# Tuning a minibinder for a DUF2911 domain-containing protein

The target was a DUF2911 domain-containing protein from Bacteroidota.

Target sequence: MKKIFVLSLIVTLFTSATLSAQDKPKEDKSKRPSPPAIAKGTTKSGTAITIDYSAPSVKGRTVGKEIAPFDGKVWRTGANEATIFEVTKDVTIDGKALPAGKYSLHSIPGALDWVWIFNKTANPAGPYEYKEAADVIRVNAKTGKAKSFVEKMTFTIDKSGKVVLEWGDISVPFNVK

Starting minibinder sequence: SLIKKIILEELKKFDGDKYNENHIIQDFYDSFDYLIENHPYFKEYINGDKKKLKEVKKLGKKELKKFLKRIRKRR

Structure prediction before any mutation:
């Protein structure tokens, strides 16, 4: 089942893992409507943070009605592959413990409250799965307003370990210590 | 039409139990935007014509809605 699904997705999207084979021309993922992006930061304590994601654009659609994120629905926090969060040391995320490693970064959006979900199932070849049983921590945040409209979804990381997602009119943080 | 047929083939890729609607909608629009920009038949059909582009976008939205209704009814 998973092999058939992955192969089918790979063949039909032209951006698939089969196109990353060494003997074939590779699809240029930077030309996808939601191209790959990476946010990197190092905290003052020396913890390296990396967020690999696919950055969707609003493109004149109505967020929350025509496109994700929809309030109360689990979201892979981006387009295409699930967003991957990595830390090089054991940290806390807003006071909740998270061991060093890679996690998928899911979320449950809301107009006032946002839930960040750090999930132990990180799978770059199969981005469509979410199993709640694999959640390590869930962190609540307040949904803020971006200073100006953000067409392309963007993560930023500062030296204090503050991570901010901005897209459309929203700005949602979490803090890595 | 051939445009419609290609759209329906893209939607078939999401006919599984691994997806929630958020991801289906986002992934479809990603695929659909990619087809509009890169697929030879879409490019030739649209050929810079804003009316044809609007027609294609409406068709994609319509077929996505039909697909989502079918998935919801399987429960």
């Amino acid at each position: 089942m998973k092999k058939i699904f992955v192969l089918s997705l790979i063949v039909t999207l032209f951006t698939s893992a089969t196109l990353s084979a060494q003997d074939k021309p590779k699809e240029d993922k930077s030309k996808r409507p939601s191209p790959p992006a990476i946010a990197k930061g190092t905290t003052k304590s020396g913890t390296a943070i990396t967020i690999d994601y696919s950055a969707p654009s609003v493109k004149g659609r109505t967020v929350g009605k025509e496109i994700a994120p929809f309030d109360g629905k689990v979201w892979r926090t981006g387009a295409n592959e699930a967003t991957i969060f990595e830390v090089t040391k054991d940290v806390t995320i807003d006071g909740k413990a998270l061991p060093a490693g890679k996690y998928s970064l899911h979320s449950i959006p809301g107009a006032l409250d946002w839930v960040w979900i750090f999930n132990k199932t990180a799978n770059p070849a199969g981005p469509y799965e979410y199993k709640e049983a694999a959640d390590v921590i869930r962190v609540n945040a307040k949904t803020g307003k971006a200073k100006s409209f953000v067409e392309k979804m963007t993560f930023t990381i500062d030296k204090s370990g503050k991570v901010v997602l901005e897209w459309g009119d929203i700005s949602v943080p979490f803090n890595v210590k | 039409s051939l445009i419609k047929k290609i759209i329906l083939e893209e939607l078939k890729k999401f006919d599984g139990d691994k997806y929630n609607e958020n991801h289906i909608i986002q992934d479809f629009y990603d695929s659909f935007d990619y087809l509009i920009e890169n697929h030879p038949y879409f490019k030739e059909y649209i050929n810079g014509d804003k009316k044809k582009l609007k027609e294609v976008k409406k068709l994609g939205k319509k077929e996505l809605k039909k697909f989502l209704k079918r998935i919801r009814k399987r429960r």

All structures and binding effects described here were predicted by a model, and none should be taken as an experimental result.

## 1. Tyr19Glu

As I read the prediction, Tyr19Glu in the binder was a large loss for binding. Tyr19 sat in a loop and rested against target Tyr128. The mutant could not be placed reliably on the target, so its contacts were unknown, but a charged carboxylate was probably a poor substitute for a broad aromatic ring. The starting design remained the incumbent.

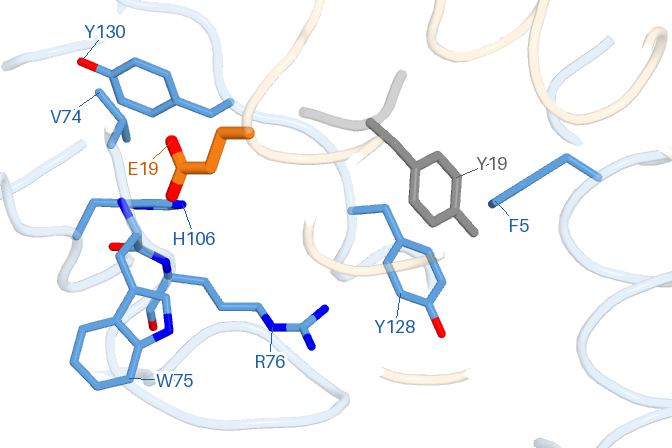
Tyr19Glu laid onto the earlier pose, with the old side chain in gray, the new one in orange and target residues, including Trp75, Tyr128 and Tyr130, in blue. In every panel, a dashed line is a polar contact in that particular model; the text goes by what most predictions agree on, which may be fewer bonds.

## 2. Asp33Glu

Here Asp33Glu sharply lowered predicted binding. Asp33, on binder helix 2, had formed a salt bridge with target Arg61 and leaned on target Lys59, whereas the mutant had no dependable pose. Glutamate kept the charge and added just one methylene, which suggested that side-chain length mattered at this site. Asp33 stayed.

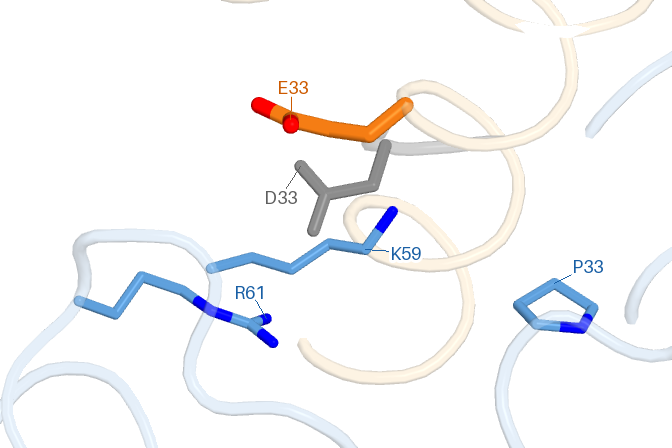
Asp33Glu beside target Pro33, Lys59 and Arg61.

## 3. Tyr29Glu and Asp30Ile

When Tyr29Glu and Asp30Ile were introduced into the incumbent, modelled binding was greatly weakened. On helix 2, binder Tyr29 had lain against target Arg61 and Ile67, and binder Asp30 had hydrogen-bonded to target Ser34. The pair removed both an aromatic packing surface and a hydrogen-bond acceptor, and no trustworthy pose emerged. Either change could have been responsible, and both were dropped.

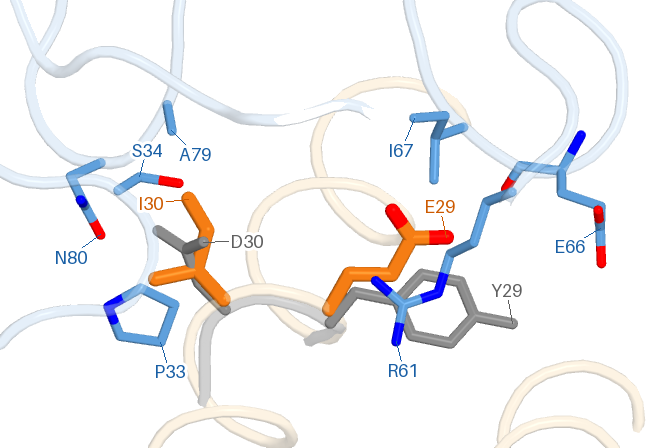
Tyr29Glu and Asp30Ile laid onto the earlier pose, near target Ser34, Arg61 and Ile67.

## 4. Tyr34Ile

Tyr34Ile rendered the binder far less potent in the prediction and was discarded. Tyr34, also on helix 2, had packed against target Pro33, and the mutant's placement was uncertain. Aromatic rings often stack well on proline, and the shorter, branched isoleucine probably could not supply the same flat face.

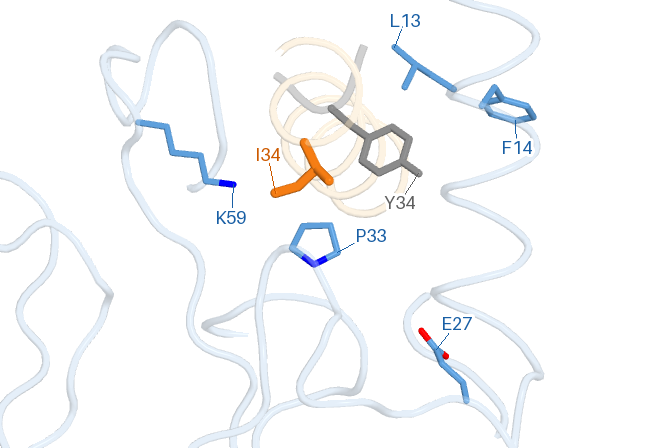
Tyr34Ile with target residues including Pro33 and Lys59.

## 5. Ile25Asp and Asp33Glu

The pair under evaluation was Ile25Asp with Asp33Glu, and the result was predicted to be a much looser binder than the incumbent. Ile25 on binder helix 2 had contacted target Phe70, while binder Asp33 had paired with target Arg61. The mutant gave no reliable pose. A charge in place of a hydrophobic contact was plausibly costly, but Asp33Glu had already done great harm alone, so the effect of Ile25Asp could not be separated. Neither was kept.

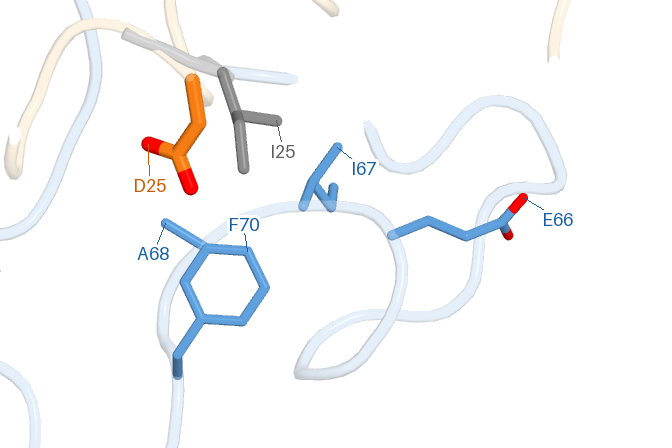
Ile25Asp near target Glu66, Ile67, Ala68 and Phe70.

## 6. Gln26Ile

The way I saw it, Gln26Ile was a gain for predicted binding. Gln26 on binder helix 2 had touched only target Ala79. Isoleucine kept that contact and also reached target Pro56, Ile67, Trp75 and Trp167, a hydrophobic pocket that presumably suited a hydrocarbon side chain better than a polar amide.

The pose shifted too. Binder Ile25 moved from target Phe70 to target Ile67 and Pro69, binder Asp27 left target Tyr128, and binder Glu21 drew near the like-charged target Asp71. This mutant became the incumbent.

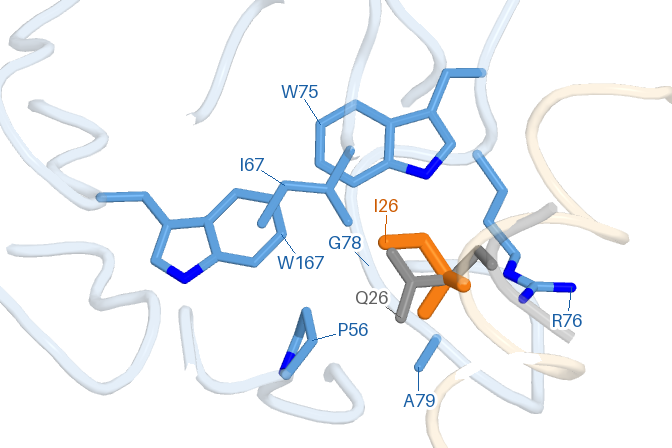
Gln26Ile among target Pro56, Ile67, Trp75, Ala79 and Trp167.

## 7. Asn20Gln and His23Asp

Here Asn20Gln and His23Asp together raised computed binding. In the binder's loop, position 20 exchanged a hydrogen bond to the backbone of target Val74 for packing against target Tyr130. On helix 2, Asp23 gave up the histidine's contact with target Trp75 but preserved the packing and backbone hydrogen bonds with target Arg76.

The binder also moved, so that its Asn22 hydrogen-bonded to target Asp71 and its Glu21 no longer crowded that acid. This rearrangement may have helped, although neither mutation could be credited alone. Both were carried forward.

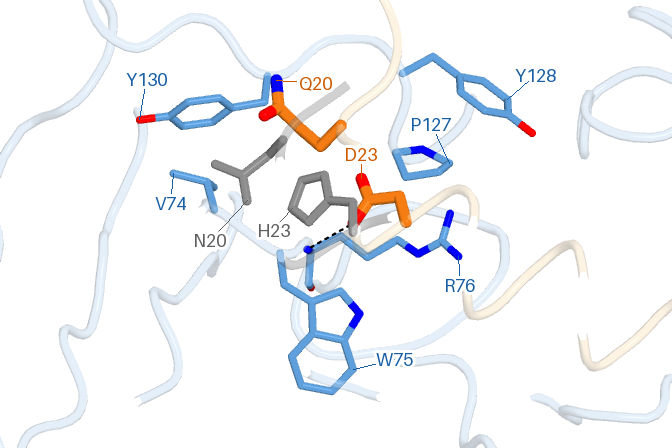
Asn20Gln and His23Asp near target Val74, Trp75, Arg76 and Tyr130.

## 8. Phe32Leu

When Phe32Leu was introduced into the incumbent, predicted binding improved. Phe32 on binder helix 2 had packed against target Ile10 and Leu13, whereas leucine, in a shifted pose, only grazed target Arg61. These contacts did not explain the gain. The mutant took over as the incumbent.

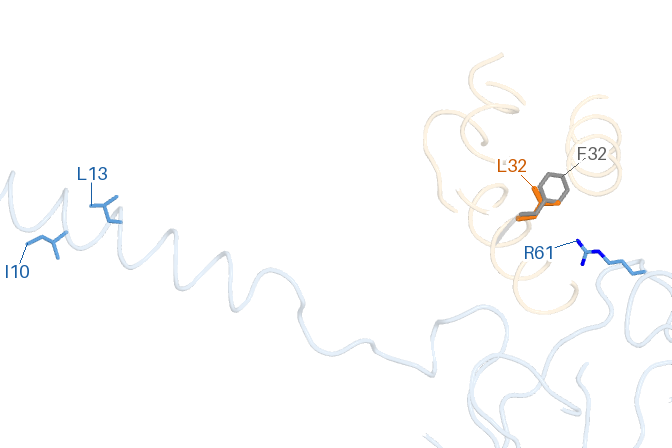
Phe32Leu with target Ile10, Leu13 and Arg61.

## 9. Tyr19Phe and Ile25Val

Tyr19Phe and Ile25Val rendered the binder less potent in the model. Binder Tyr19 had by now settled against target Pro127, but phenylalanine merely brushed target Tyr128. Binder Val25 still met target Ile67 while exchanging target Pro69 for Ala68 and Phe70. Nearby, binder Gln20 lost target Tyr130, and binder Asn22 lost its hydrogen bond to target Asp71.

Trimming a hydroxyl and a methyl thus seemed enough to reorganize this patch, though their separate effects were unknown. The incumbent stood.

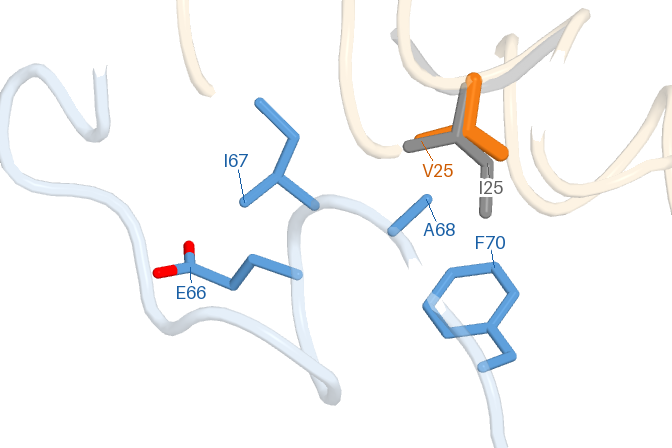
Ile25Val near target Ile67, Ala68 and Phe70, with the old binder laid onto the new pose.

## 10. Ile26Gln and Asp27Pro

It was Ile26Gln with Asp27Pro that came next, and the mutant was computed to bind far more loosely than the incumbent. Binder Gln26 retained target Pro56 and Ala79 but lost Ile67 and both tryptophans of the pocket. Binder Asp27 had made a salt bridge with target Arg76 and a hydrogen bond to the backbone of target Asn80. Proline made neither and scarcely reached target Gln22 in the altered pose. Lacking a backbone NH, it may also have disturbed helix 2. Both mutations were set aside.

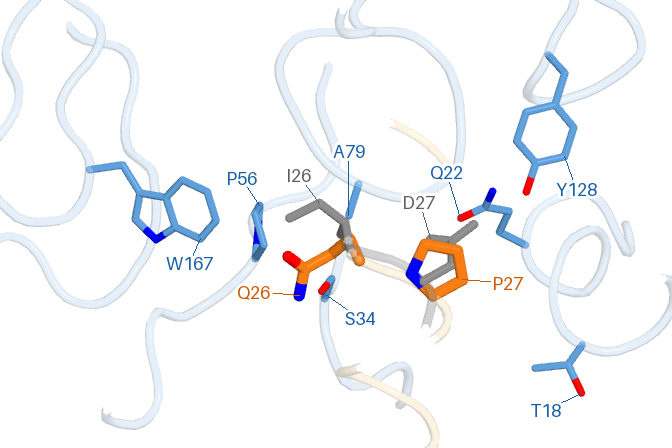
Ile26Gln and Asp27Pro with target Gln22, Pro56, Ala79 and Trp167, the old binder laid onto the new pose.

## 11. Leu32Asp

To my eye, Leu32Asp was a large loss for modelled binding. Binder Leu32 had made only glancing contact with target Arg61, yet the mutant had no credible pose, so lost contacts offered little explanation. Aspartate is charged and favors helices less than leucine or phenylalanine does, and it may have unsettled helix 2. Leucine was retained.

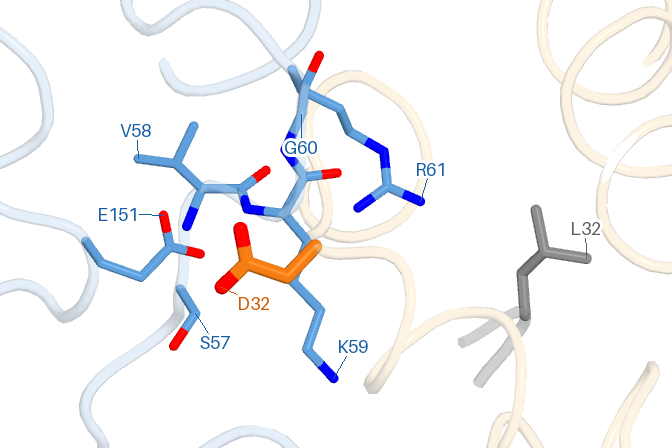
Leu32Asp laid onto the earlier pose, near target Lys59, Gly60 and Arg61.

## 12. Ile26Gln

Here Ile26Gln alone lowered predicted binding. Glutamine again touched target Pro56 and Ala79 while losing target Ile67, Trp75 and Trp167, which supported the idea that the pocket preferred a hydrophobic occupant. Binder Asp27 also lost its hydrogen bond to target Asn80. The drop was smaller than in mutant 10, implying that Asp27Pro had added harm there. Ile26 stayed.

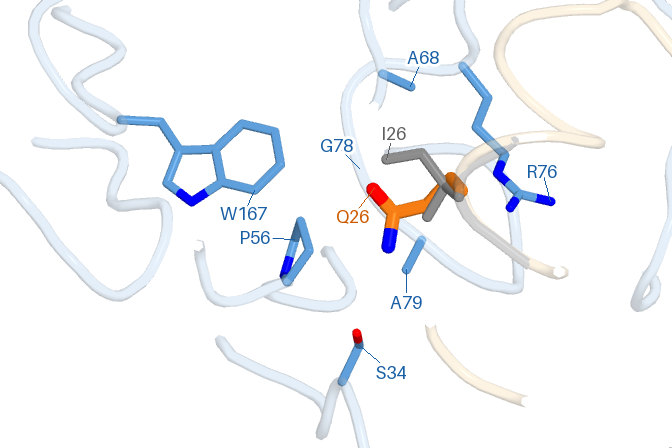
Ile26Gln near target Pro56, Ala79 and Trp167, with the old binder laid onto the new pose.

## 13. Lys61Glu

When Lys61Glu was introduced into the incumbent, expected binding was left essentially unchanged. Lys61 on binder helix 4 had formed a salt bridge with target Glu66. The mutation put two negative charges close together, and the pose shifted. That a charge reversal was tolerated suggested the bridge contributed little, as is common for ion pairs exposed to water. The incumbent kept its lysine.

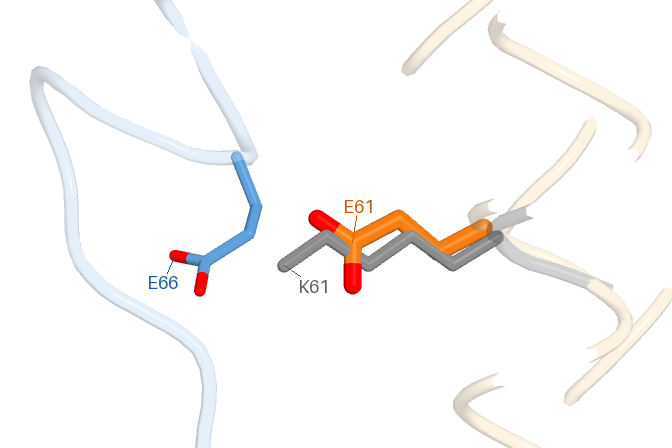
Lys61Glu beside target Glu66.

## 14. Tyr19Asp and Asp23Gln

Tyr19Asp and Asp23Gln were predicted to render the binder much less potent. Binder position 19 lost its packing against target Pro127 and only skimmed target Val74. Binder Gln23 lay against target Trp75 and Arg76 but lacked the backbone hydrogen bonds to Arg76 that both histidine and aspartate had allowed. The pose moved, returning binder Glu21 to the vicinity of target Asp71.

The result echoed the acidic replacement of Tyr19 in mutant 1, but either mutation could have contributed. Neither was adopted.

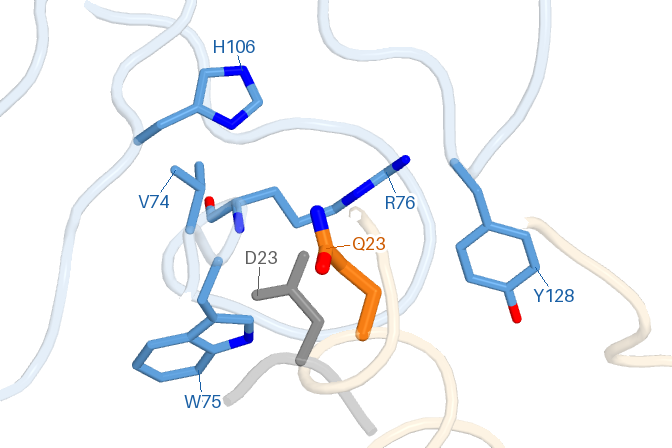
Asp23Gln near target Val74, Trp75 and Arg76.

## 15. Lys61Arg

The mutation being evaluated was Lys61Arg, and it gave a far looser predicted binder than the incumbent. The new arginine left target Glu66, hydrogen-bonded to the backbone of target Lys59 and pressed against the target's own Arg61, another positive charge. As the pose shifted, binder Tyr34 lost target Pro33, and binder Glu37 lost its salt bridge with target Lys59.

Since mutant 13 had given up the Glu66 bridge harmlessly, the new repulsion and the lost helix 2 contacts were the likelier causes. Lys61 remained.

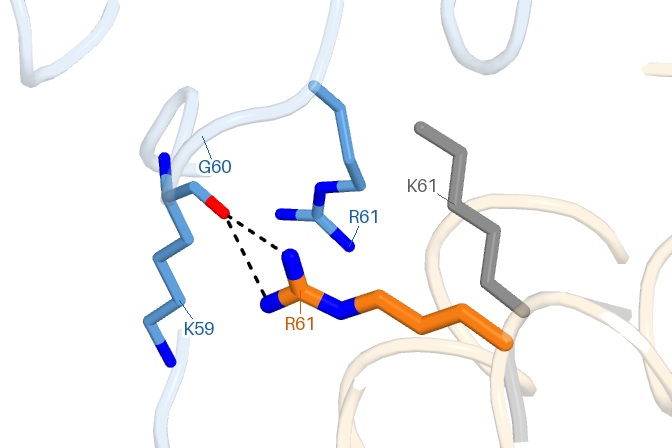
Lys61Arg near target Lys59, Gly60 and Arg61, with the old binder laid onto the new pose.

## 16. Glu37Asp

As I saw it, Glu37Asp was a non-event for computed binding. The shorter acid on binder helix 2 still formed the salt bridge with target Lys59, perhaps because the flexible lysine could adjust. Length therefore seemed to matter less here than at binder position 33. The incumbent was unchanged.

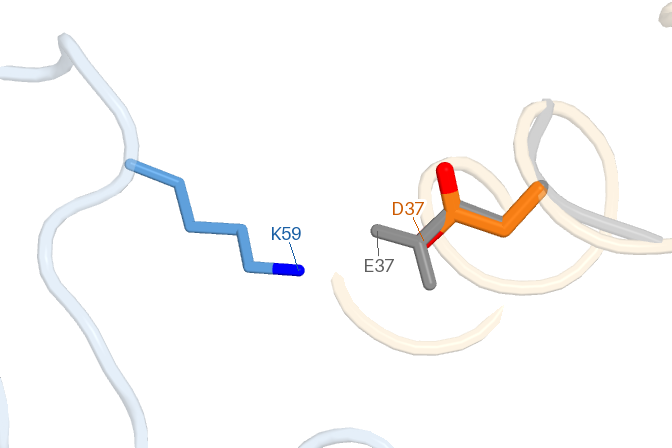
Glu37Asp beside target Lys59, with the old binder laid onto the new pose.

## 17. Lys18Arg

Here Lys18Arg kept predicted binding steady. Lys18 in the binder's loop had rested against target Glu129, and arginine held that contact while adding target Pro127. Either long, positive side chain apparently served, and the mutation was not carried forward.

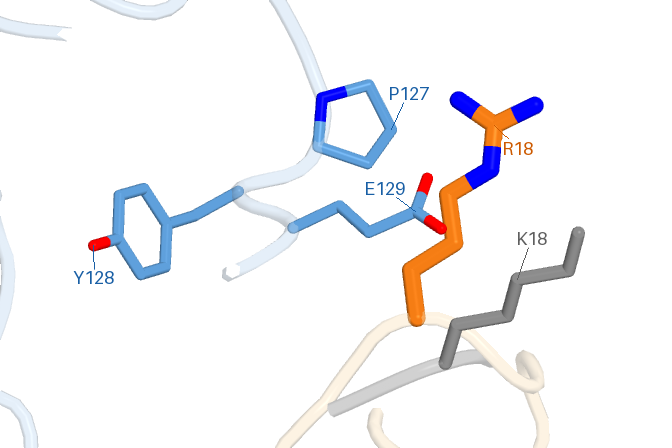
Lys18Arg near target Pro127, Tyr128 and Glu129.

## What the target wanted from a binder

The best design overall was mutant 8, which carried Asn20Gln, His23Asp, Gln26Ile and Phe32Leu. It was predicted to bind far better than the start, with a confidently modelled interface.

Final sequence: SLIKKIILEELKKFDGDKYQENDIIIDFYDSLDYLIENHPYFKEYINGDKKKLKEVKKLGKKELKKFLKRIRKRR

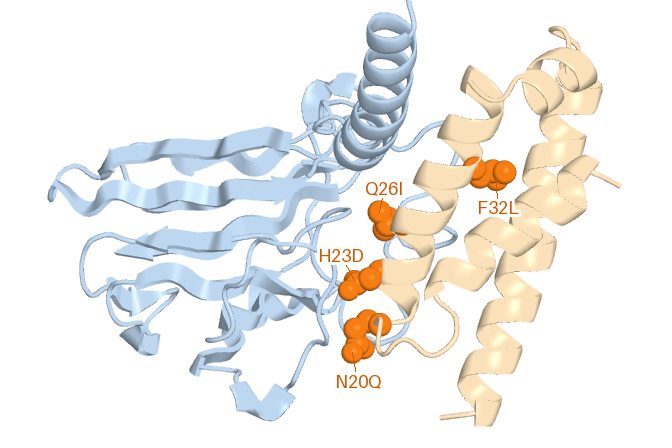
The whole final complex, with the target in pale blue, the binder in pale orange and the side chains that differ from the start as orange spheres.

The predictions favored an interface carried by binder helix 2 and the preceding loop. At its center, they preferred hydrophobic Ile26 in the pocket formed by target Pro56, Ile67, Trp75, Ala79 and Trp167. They also favored tyrosines at binder positions 19 and 34, against target Pro127 and Pro33, a short acid at 33 for target Arg61, and leucine at 32 despite its sparse contact.

Support for other binder positions came only from paired mutations. These favored Gln20 against target Tyr130, Ile25 and Tyr29 around target Ile67, Asp23 and Asp27 at target Arg76, and Asp30 at target Ser34. The binder tolerated arginine at 18, aspartate at 37 and glutamate at 61.

The predictions argued against an acid at binder position 19 or 32, glutamine at 26, proline at 27, a longer acid at 33, isoleucine at 34 and arginine at 61. Preserving a residue's charge was no guarantee of preserving modelled binding.